Side-chain swaps in a minibinder against pyridoxamine 5'-phosphate oxidase

The target is a pyridoxamine 5'-phosphate oxidase from Micrococcales.

Target sequence: MAESADDPTDDAELARRVLDDGRYLVLATADGDGNPWPTPVWFAREGRELVWVSRLGTRHSSNVVARSAVGVVVFETPVPVDGRPRAVYAEASAGEVPEPDRERCLAIFDRRSRAEGLGPWPVERVVAPAELRLFHAVVSRFFVLEPDRDVRREVELDL

Starting binder, 75 residues: SGKISQAKLDEVINFFRGNDLEAAVDFALIMLQNMELADQFVKLYDEAKKEGKSDDEITDILIDFLEENADALVS

Here is the predicted structure of the unmutated complex.
Amino acid sequence: MAESADDPTDDAELARRVLDDGRYLVLATADGDGNPWPTPVWFAREGRELVWVSRLGTRHSSNVVARSAVGVVVFETPVPVDGRPRAVYAEASAGEVPEPDRERCLAIFDRRSRAEGLGPWPVERVVAPAELRLFHAVVSRFFVLEPDRDVRREVELDL
Amino acid sequence: SGKISQAKLDEVINFFRGNDLEAAVDFALIMLQNMELADQFVKLYDEAKKEGKSDDEITDILIDFLEENADALVS
Repeated sequence: MAESADDPTDDAELARRVLDDGRYLVLATADGDGNPWPTPVWFAREGRELVWVSRLGTRHSSNVVARSAVGVVVFETPVPVDGRPRAVYAEASAGEVPEPDRERCLAIFDRRSRAEGLGPWPVERVVAPAELRLFHAVVSRFFVLEPDRDVRREVELDL
Repeated sequence: SGKISQAKLDEVINFFRGNDLEAAVDFALIMLQNMELADQFVKLYDEAKKEGKSDDEITDILIDFLEENADALVS
């Protein structure tokens, strides 16, 4: 029986490609009682850090404040014709970006925005009285789905 | 310049049609580069919420706003 057609290096390369080409992540959050809520957010990445903006009063933002532990999935788009969907899953800790990290994280987000013909992102767009706030998730573990076994395999990405 | 491509505007409108209203409003606020129109957009959202309109009704109002202002939003 064939295991994976790819070696571990190919899995890491696929994971990086999915993360780099991905336009949205799905953020899996829960409130203080554990009621789950999934939300797509447009994101930027540098290494293990995922950065997005959202209004503070949204359900997923309120959940993140109540519980920092989140799940993440980024799907390969478009899905391959061969019917073998690929995705990167992650375990992460999320929160509003604290003031000392704001400029650094905002630069990550601005770089992605500029690459898409958007921006600029001065600090004023992510602090009161603006509606949006800057959020991040720091990933502790990345996983890819094994093509033939429906089993997630942890990957080490060169960061 | 404060303008985006027609493709980007279409992407925003399509996001409203396929996703939760809260996620779509956040996405629109990322994509809109005309700050005066973005402020008007937020005011429309806030007013509709205060009036108790449904998510579907708010979506229609916001899409109509984007379409009505396309010439100002698109380069």

The site on the target combines a largely nonpolar surface, including Y24, P40, W42, L118 and W121, with a polar stretch around S54, R55 and T58. The target's R23, E116 and E131 add charges. The binder meets this site with three helices, the second making most of the contacts.

All structures, and all judgements of whether a swap strengthens or weakens binding, are computed rather than measured. Each mutant is made from, and compared with, the best design so far.

1. Carrying K8Q/M31Q, the modelled complex appears less stable than the starting one. In helix 1, Q8 hydrogen-bonds to the backbone of target E116 but loses lysine's salt bridge. In helix 2, Q31 gives up most of methionine's packing against target W42 and L118. Either loss could be responsible.

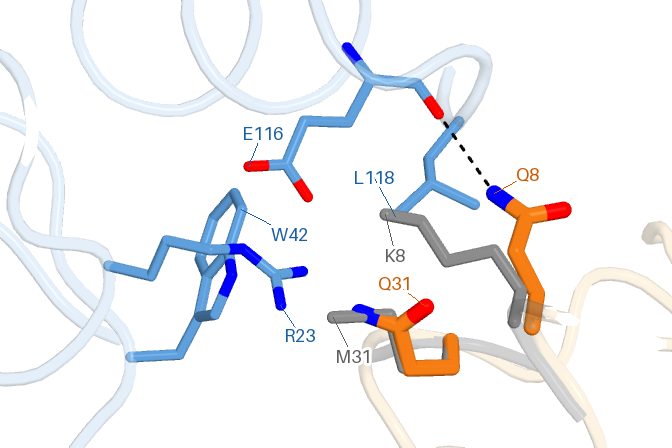
K8Q/M31Q near target R23, W42, E116 and L118, with old side chains gray, new ones orange and target residues blue. In every panel, a dashed line is a polar contact in that particular model; only those that persist from model to model count as bonds in the text.

2. If D26E/V42L is made, the binder is predicted to bind far worse. The longer E26, in helix 2, reaches target H60 but loses the salt bridge to target R55, and neighbouring binder residues lose contacts too. In helix 3, L42 rests against target E131 as valine does.

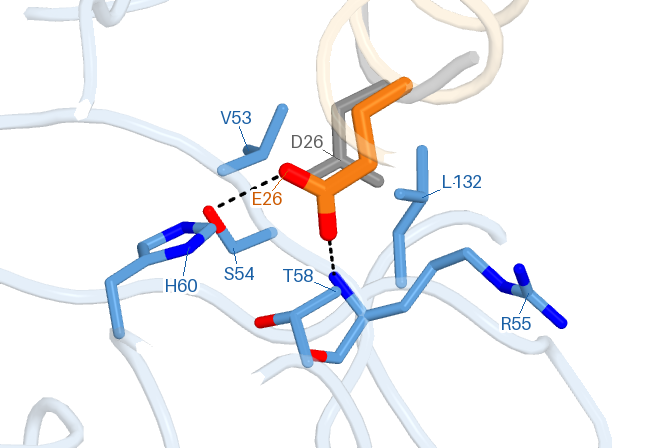
D26E among target S54, R55, T58 and H60.

3. Binding is evaluated for K8R/V42L, which is predicted to help. R8 keeps the salt bridge to target E116 and adds a hydrogen bond to its backbone, as arginine's several donors allow. L42 still lies against target E131. Since V42L occurs here too, D26E is the likelier cause of the previous loss. Both swaps are carried forward.

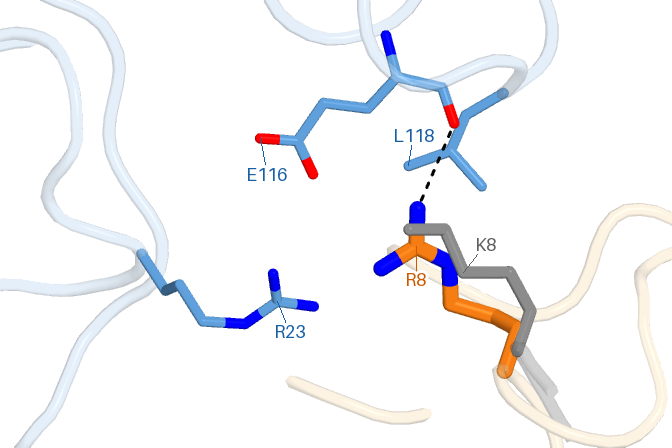
K8R beside target R23, E116 and L118.

4. With I30T/M31Q, the computed complex appears more stable than that of the best design so far. Isoleucine contacts target W42, V53, F109 and W121, whereas the smaller threonine retains only W121, and Q31 merely grazes the target. These thinner contacts do not explain the gain. Both swaps are kept.

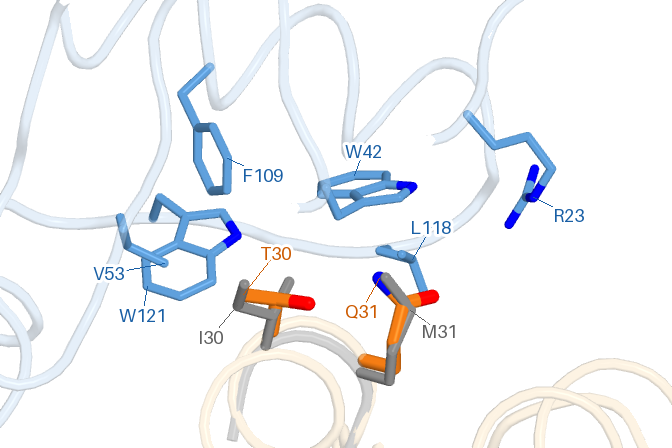
I30T/M31Q with target W42, V53, F109, L118 and W121.

5. If D20N/D46N is introduced, the binder is expected to bind better. In helix 3, D46 sits near the like charge of target E131, while neutral N46 hydrogen-bonds to it, plausibly turning repulsion into attraction. Loop residue 20 loosens its contact with target W37. The two effects cannot be separated, and both swaps are carried forward.

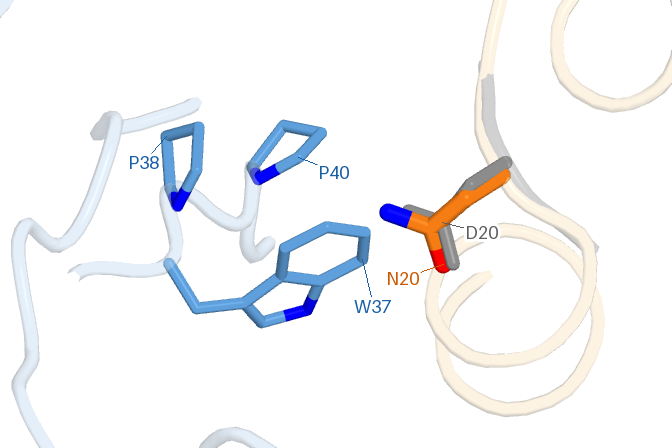
D20N near target W37, P38 and P40.

6. On evaluation, A23L/Y45F greatly hurts predicted binding. L23 still meets target P40, but binder F15 and N19 lose their contacts with that proline, which suggests crowding. Without tyrosine's hydroxyl, F45 hardly engages target R55.

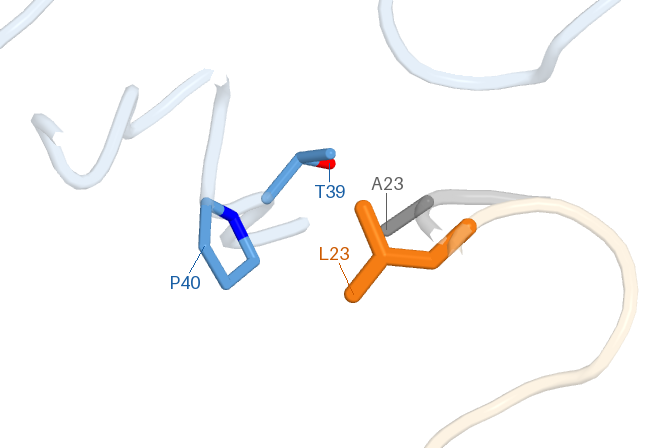
A23L beside target T39 and P40.

7. Carrying D26E/Y45G, the modelled complex appears less stable. This time E26 keeps the salt bridge to target R55 while reaching target H60. Glycine, however, removes the ring that lies against R55 and may destabilize helix 3, and binder L29 also loses contact with that arginine.

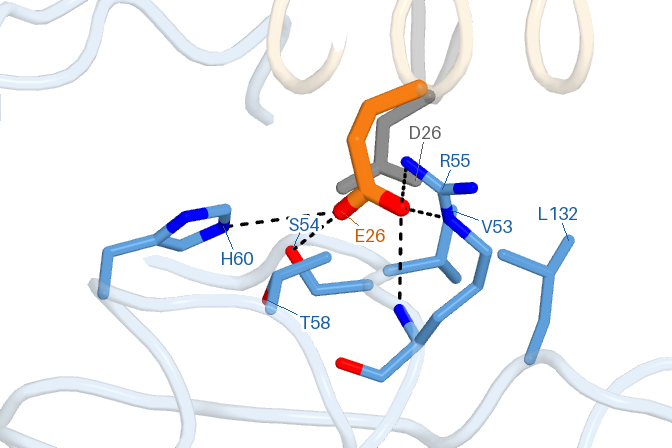
D26E with target S54, R55, H60 and L132.

8. If E11Q/L29F is made, much weaker binding is predicted. Q11 preserves the hydrogen bond to target Y24 but, being neutral, cannot form the salt bridge to target R23. F29 retains leucine's contacts with target L132 and the R125 backbone, but leaves target R55.

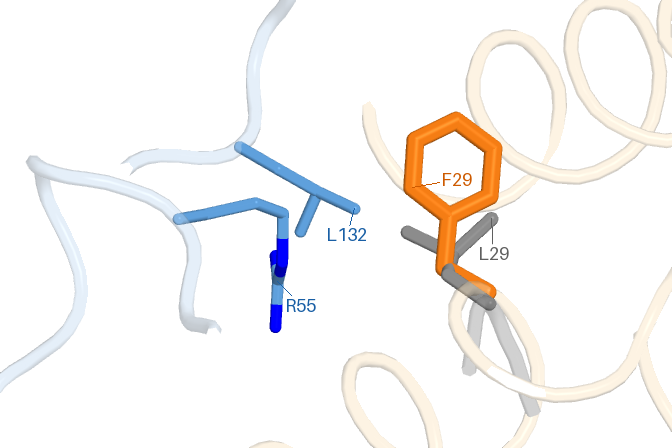
L29F near target R55 and L132.

9. Binding is computed for D26R/K50E, which hurts it severely. The mutant cannot be placed reliably on the target, so its contacts are unknown. K50 has no lasting contact to lose, whereas D26 pairs with target R55, and a bulky positive side chain there would probably be repelled.

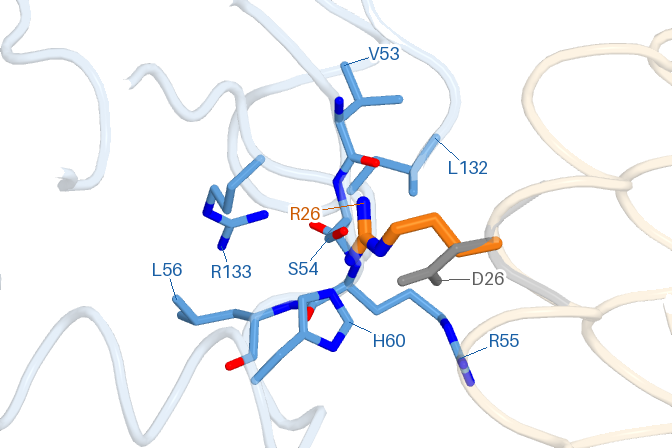
D26R laid onto the earlier design's pose, near target S54, R55 and H60.

10. With E11R/F15Y, the predicted complex appears less stable. Reversing the charge at position 11 removes both the salt bridge to target R23 and the hydrogen bond to target Y24. Y15 lies against target Y24 and P40 as phenylalanine does, so the reversal seems the likelier cause.

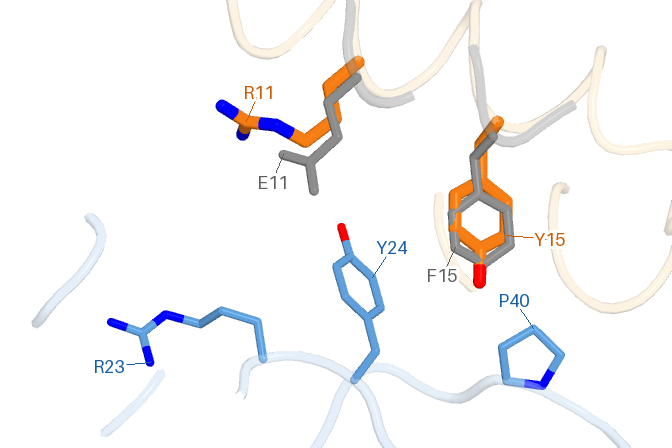
E11R/F15Y with target R23, Y24 and P40.

11. If A23V/F27Y is made, the binder is expected to bind far worse. Y27 keeps its ring contacts and even adds hydrogen bonds to target R23 and Y24. Yet with V23, as with leucine earlier, binder F15 and N19 come away from target P40, again suggesting little room beyond alanine's methyl group.

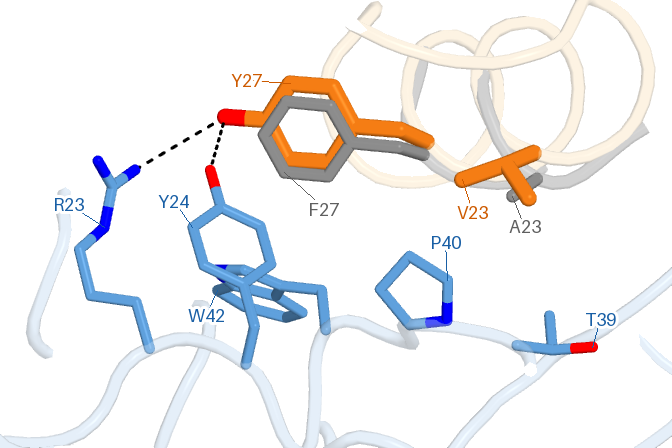
A23V/F27Y among target R23, Y24, P40 and W42.

12. When I4V/D26H is evaluated, predicted binding suffers greatly. No dependable binding geometry emerges. I4 only brushes target L118, so the more probable cause is histidine, which lacks the negative charge that D26 offers target R55 and may fit poorly beside target S54.

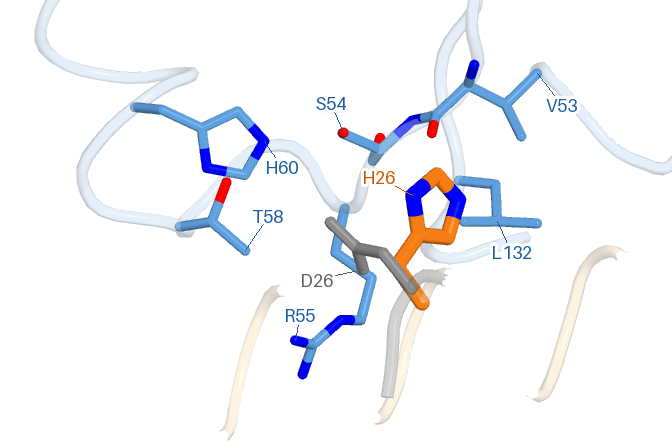
D26H laid onto the earlier design's pose, beside target S54, R55 and H60.

13. Carrying E11I/Y45A, the modelled complex appears much less stable. Nonpolar I11 cannot reproduce glutamate's bonds to target R23 and Y24, and A45 is too short to take tyrosine's place against target R55. Contacts with two separate arginines are thus lost together.

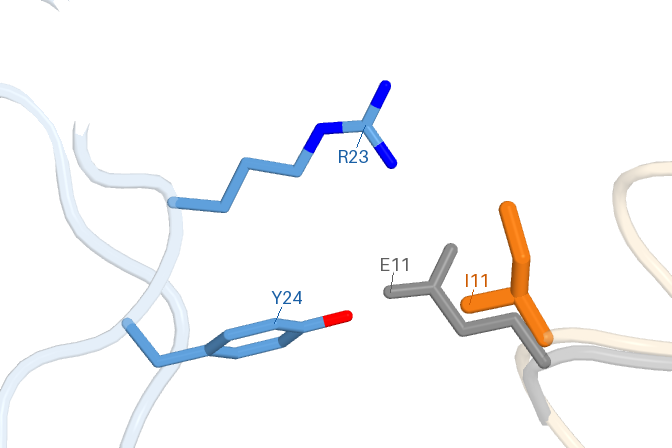
E11I near target R23 and Y24.

14. If N20I/E22Q is introduced, weaker binding is predicted. I20 gains packing against target W37, and Q22 keeps glutamate's contacts with target R55, T58 and R59. The contacts offer no explanation, although removing a negative charge near two arginines may matter.

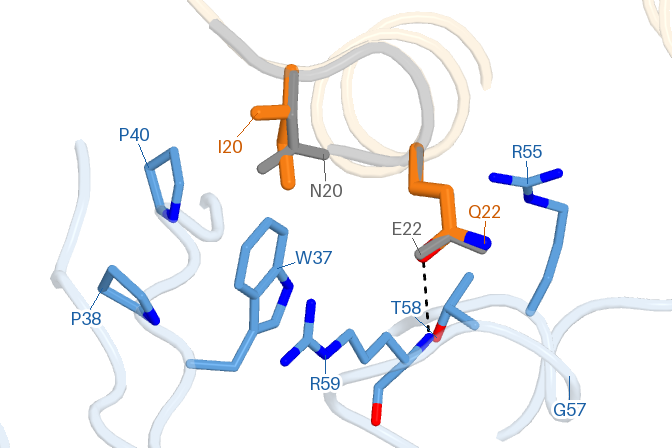
N20I/E22Q with target W37, R55, T58 and R59.

15. Binding is evaluated for R8E/L42V, which is predicted to hurt it badly. E8 loses arginine's salt bridge and hydrogen bond to target E116, and probably repels that glutamate. V42 still touches target E131, though nearby binder Y45 slips off target R55.

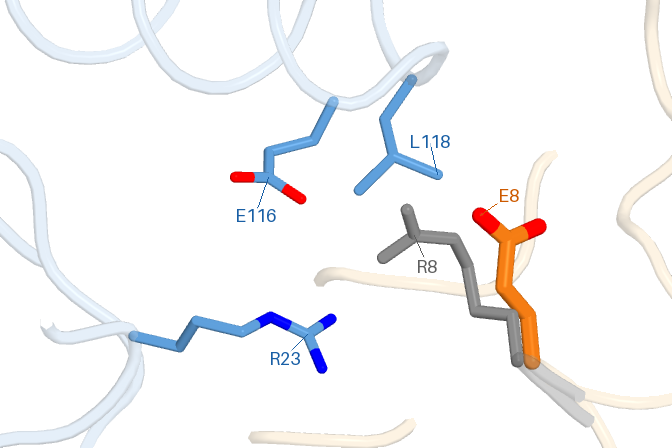
R8E beside target R23, E116 and L118.

16. With F27M/N46Y, the computed complex appears far less stable. M27 keeps contact with target Y24 but not W42, suggesting that a broad aromatic ring is needed to span both. Y46 maintains the hydrogen bond to target E131, while binder L29 loses its backbone bond to target R125.

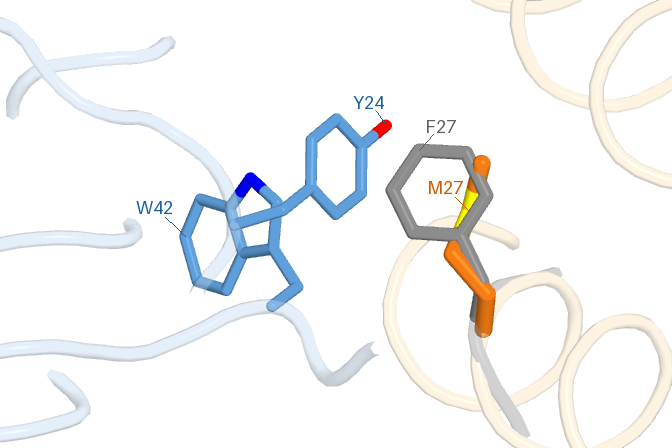
F27M with target Y24 and W42.

17. If R8W/D26E is made, the binder is predicted to bind much worse. Its position on the target is too uncertain to assign contacts. Tryptophan cannot replace the salt bridge to target E116, and the longer acid at position 26 again accompanies a loss, so both swaps may contribute.

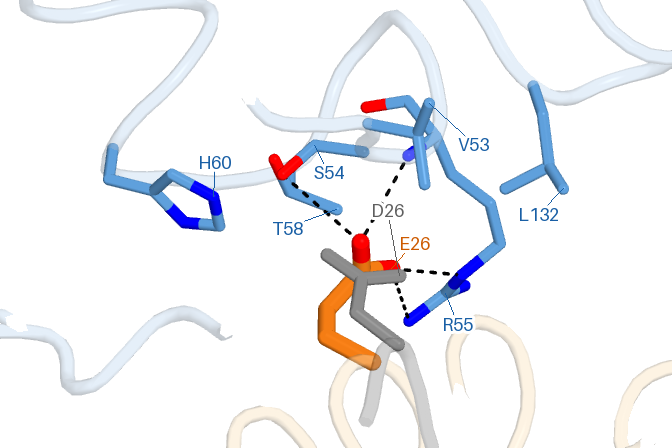
D26E near target S54, R55, T58 and H60.

18. On evaluation, N19V/F27Q sharply reduces computed binding. V19, in a loop, meets target P40 as asparagine does. Q27 hydrogen-bonds to target Y24 but, like methionine, loses target W42, which supports the inferred need for a ring.

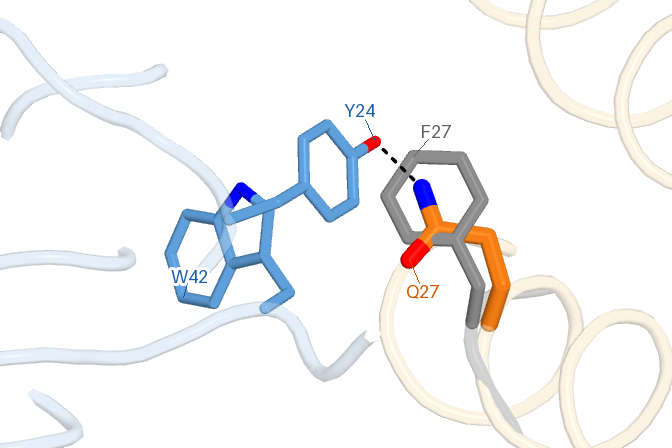
F27Q beside target Y24 and W42.

19. Carrying E11Q/N19P, the modelled complex appears far less stable than that of the best design so far. Q11 loses the salt bridge to target R23 and, this time, the hydrogen bond to target Y24. P19 no longer contacts target P40, perhaps because proline reshapes the loop.

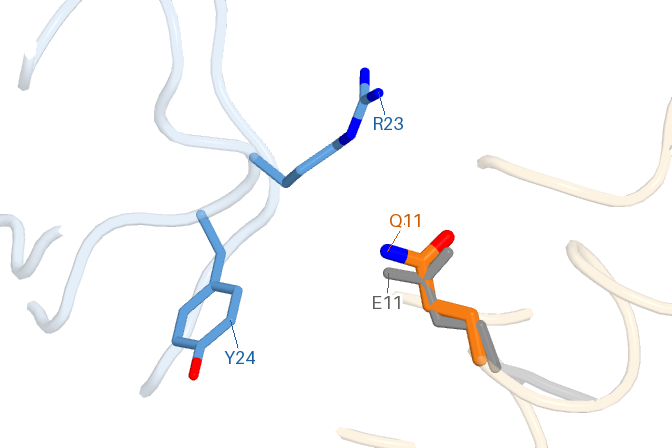
E11Q with target R23 and Y24.

The best design overall is mutant 5, which carries K8R/D20N/I30T/M31Q/V42L/D46N. It is predicted to bind far better than the starting design, and its interface is modelled with confidence.

Final sequence: SGKISQARLDEVINFFRGNNLEAAVDFALTQLQNMELADQFLKLYNEAKKEGKSDDEITDILIDFLEENADALVS

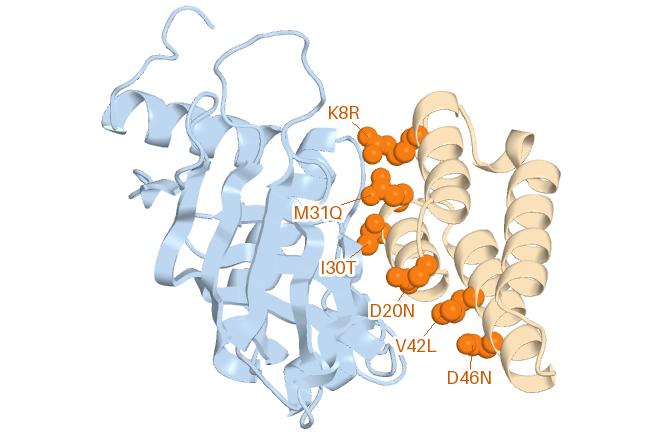
The whole final complex, with the target pale blue, the binder pale orange and side chains that differ from the start as orange spheres.

Because the swaps come in pairs, the preferences of single positions remain inferences. The predictions favor an interface centred on helix 2, with a short acid, D26, bonding to target S54 and R55, and an aromatic F27 spanning target Y24 and W42. Alongside these, they favor a small A23 against target P40, an acidic E22 near target R55 and R59, and L29 against target R55 and L132. The polar pair T30 and Q31 is preferred, for reasons the contacts leave open.

On helix 1, the predictions favor complementary charges, R8 for target E116 and E11 for target R23, with F15 and the loop residue N19 covering target P40. On helix 3, they favor Y45 against target R55, and L42 and a neutral N46 facing target E131.

The changes to avoid are those that accompany predicted losses: enlarging position 23, lengthening or replacing the acid at 26, removing or reversing the charges at 8 and 11, and replacing F27 or Y45. An added hydrogen bond is no guarantee of better predicted binding when existing packing or a salt bridge is lost alongside it.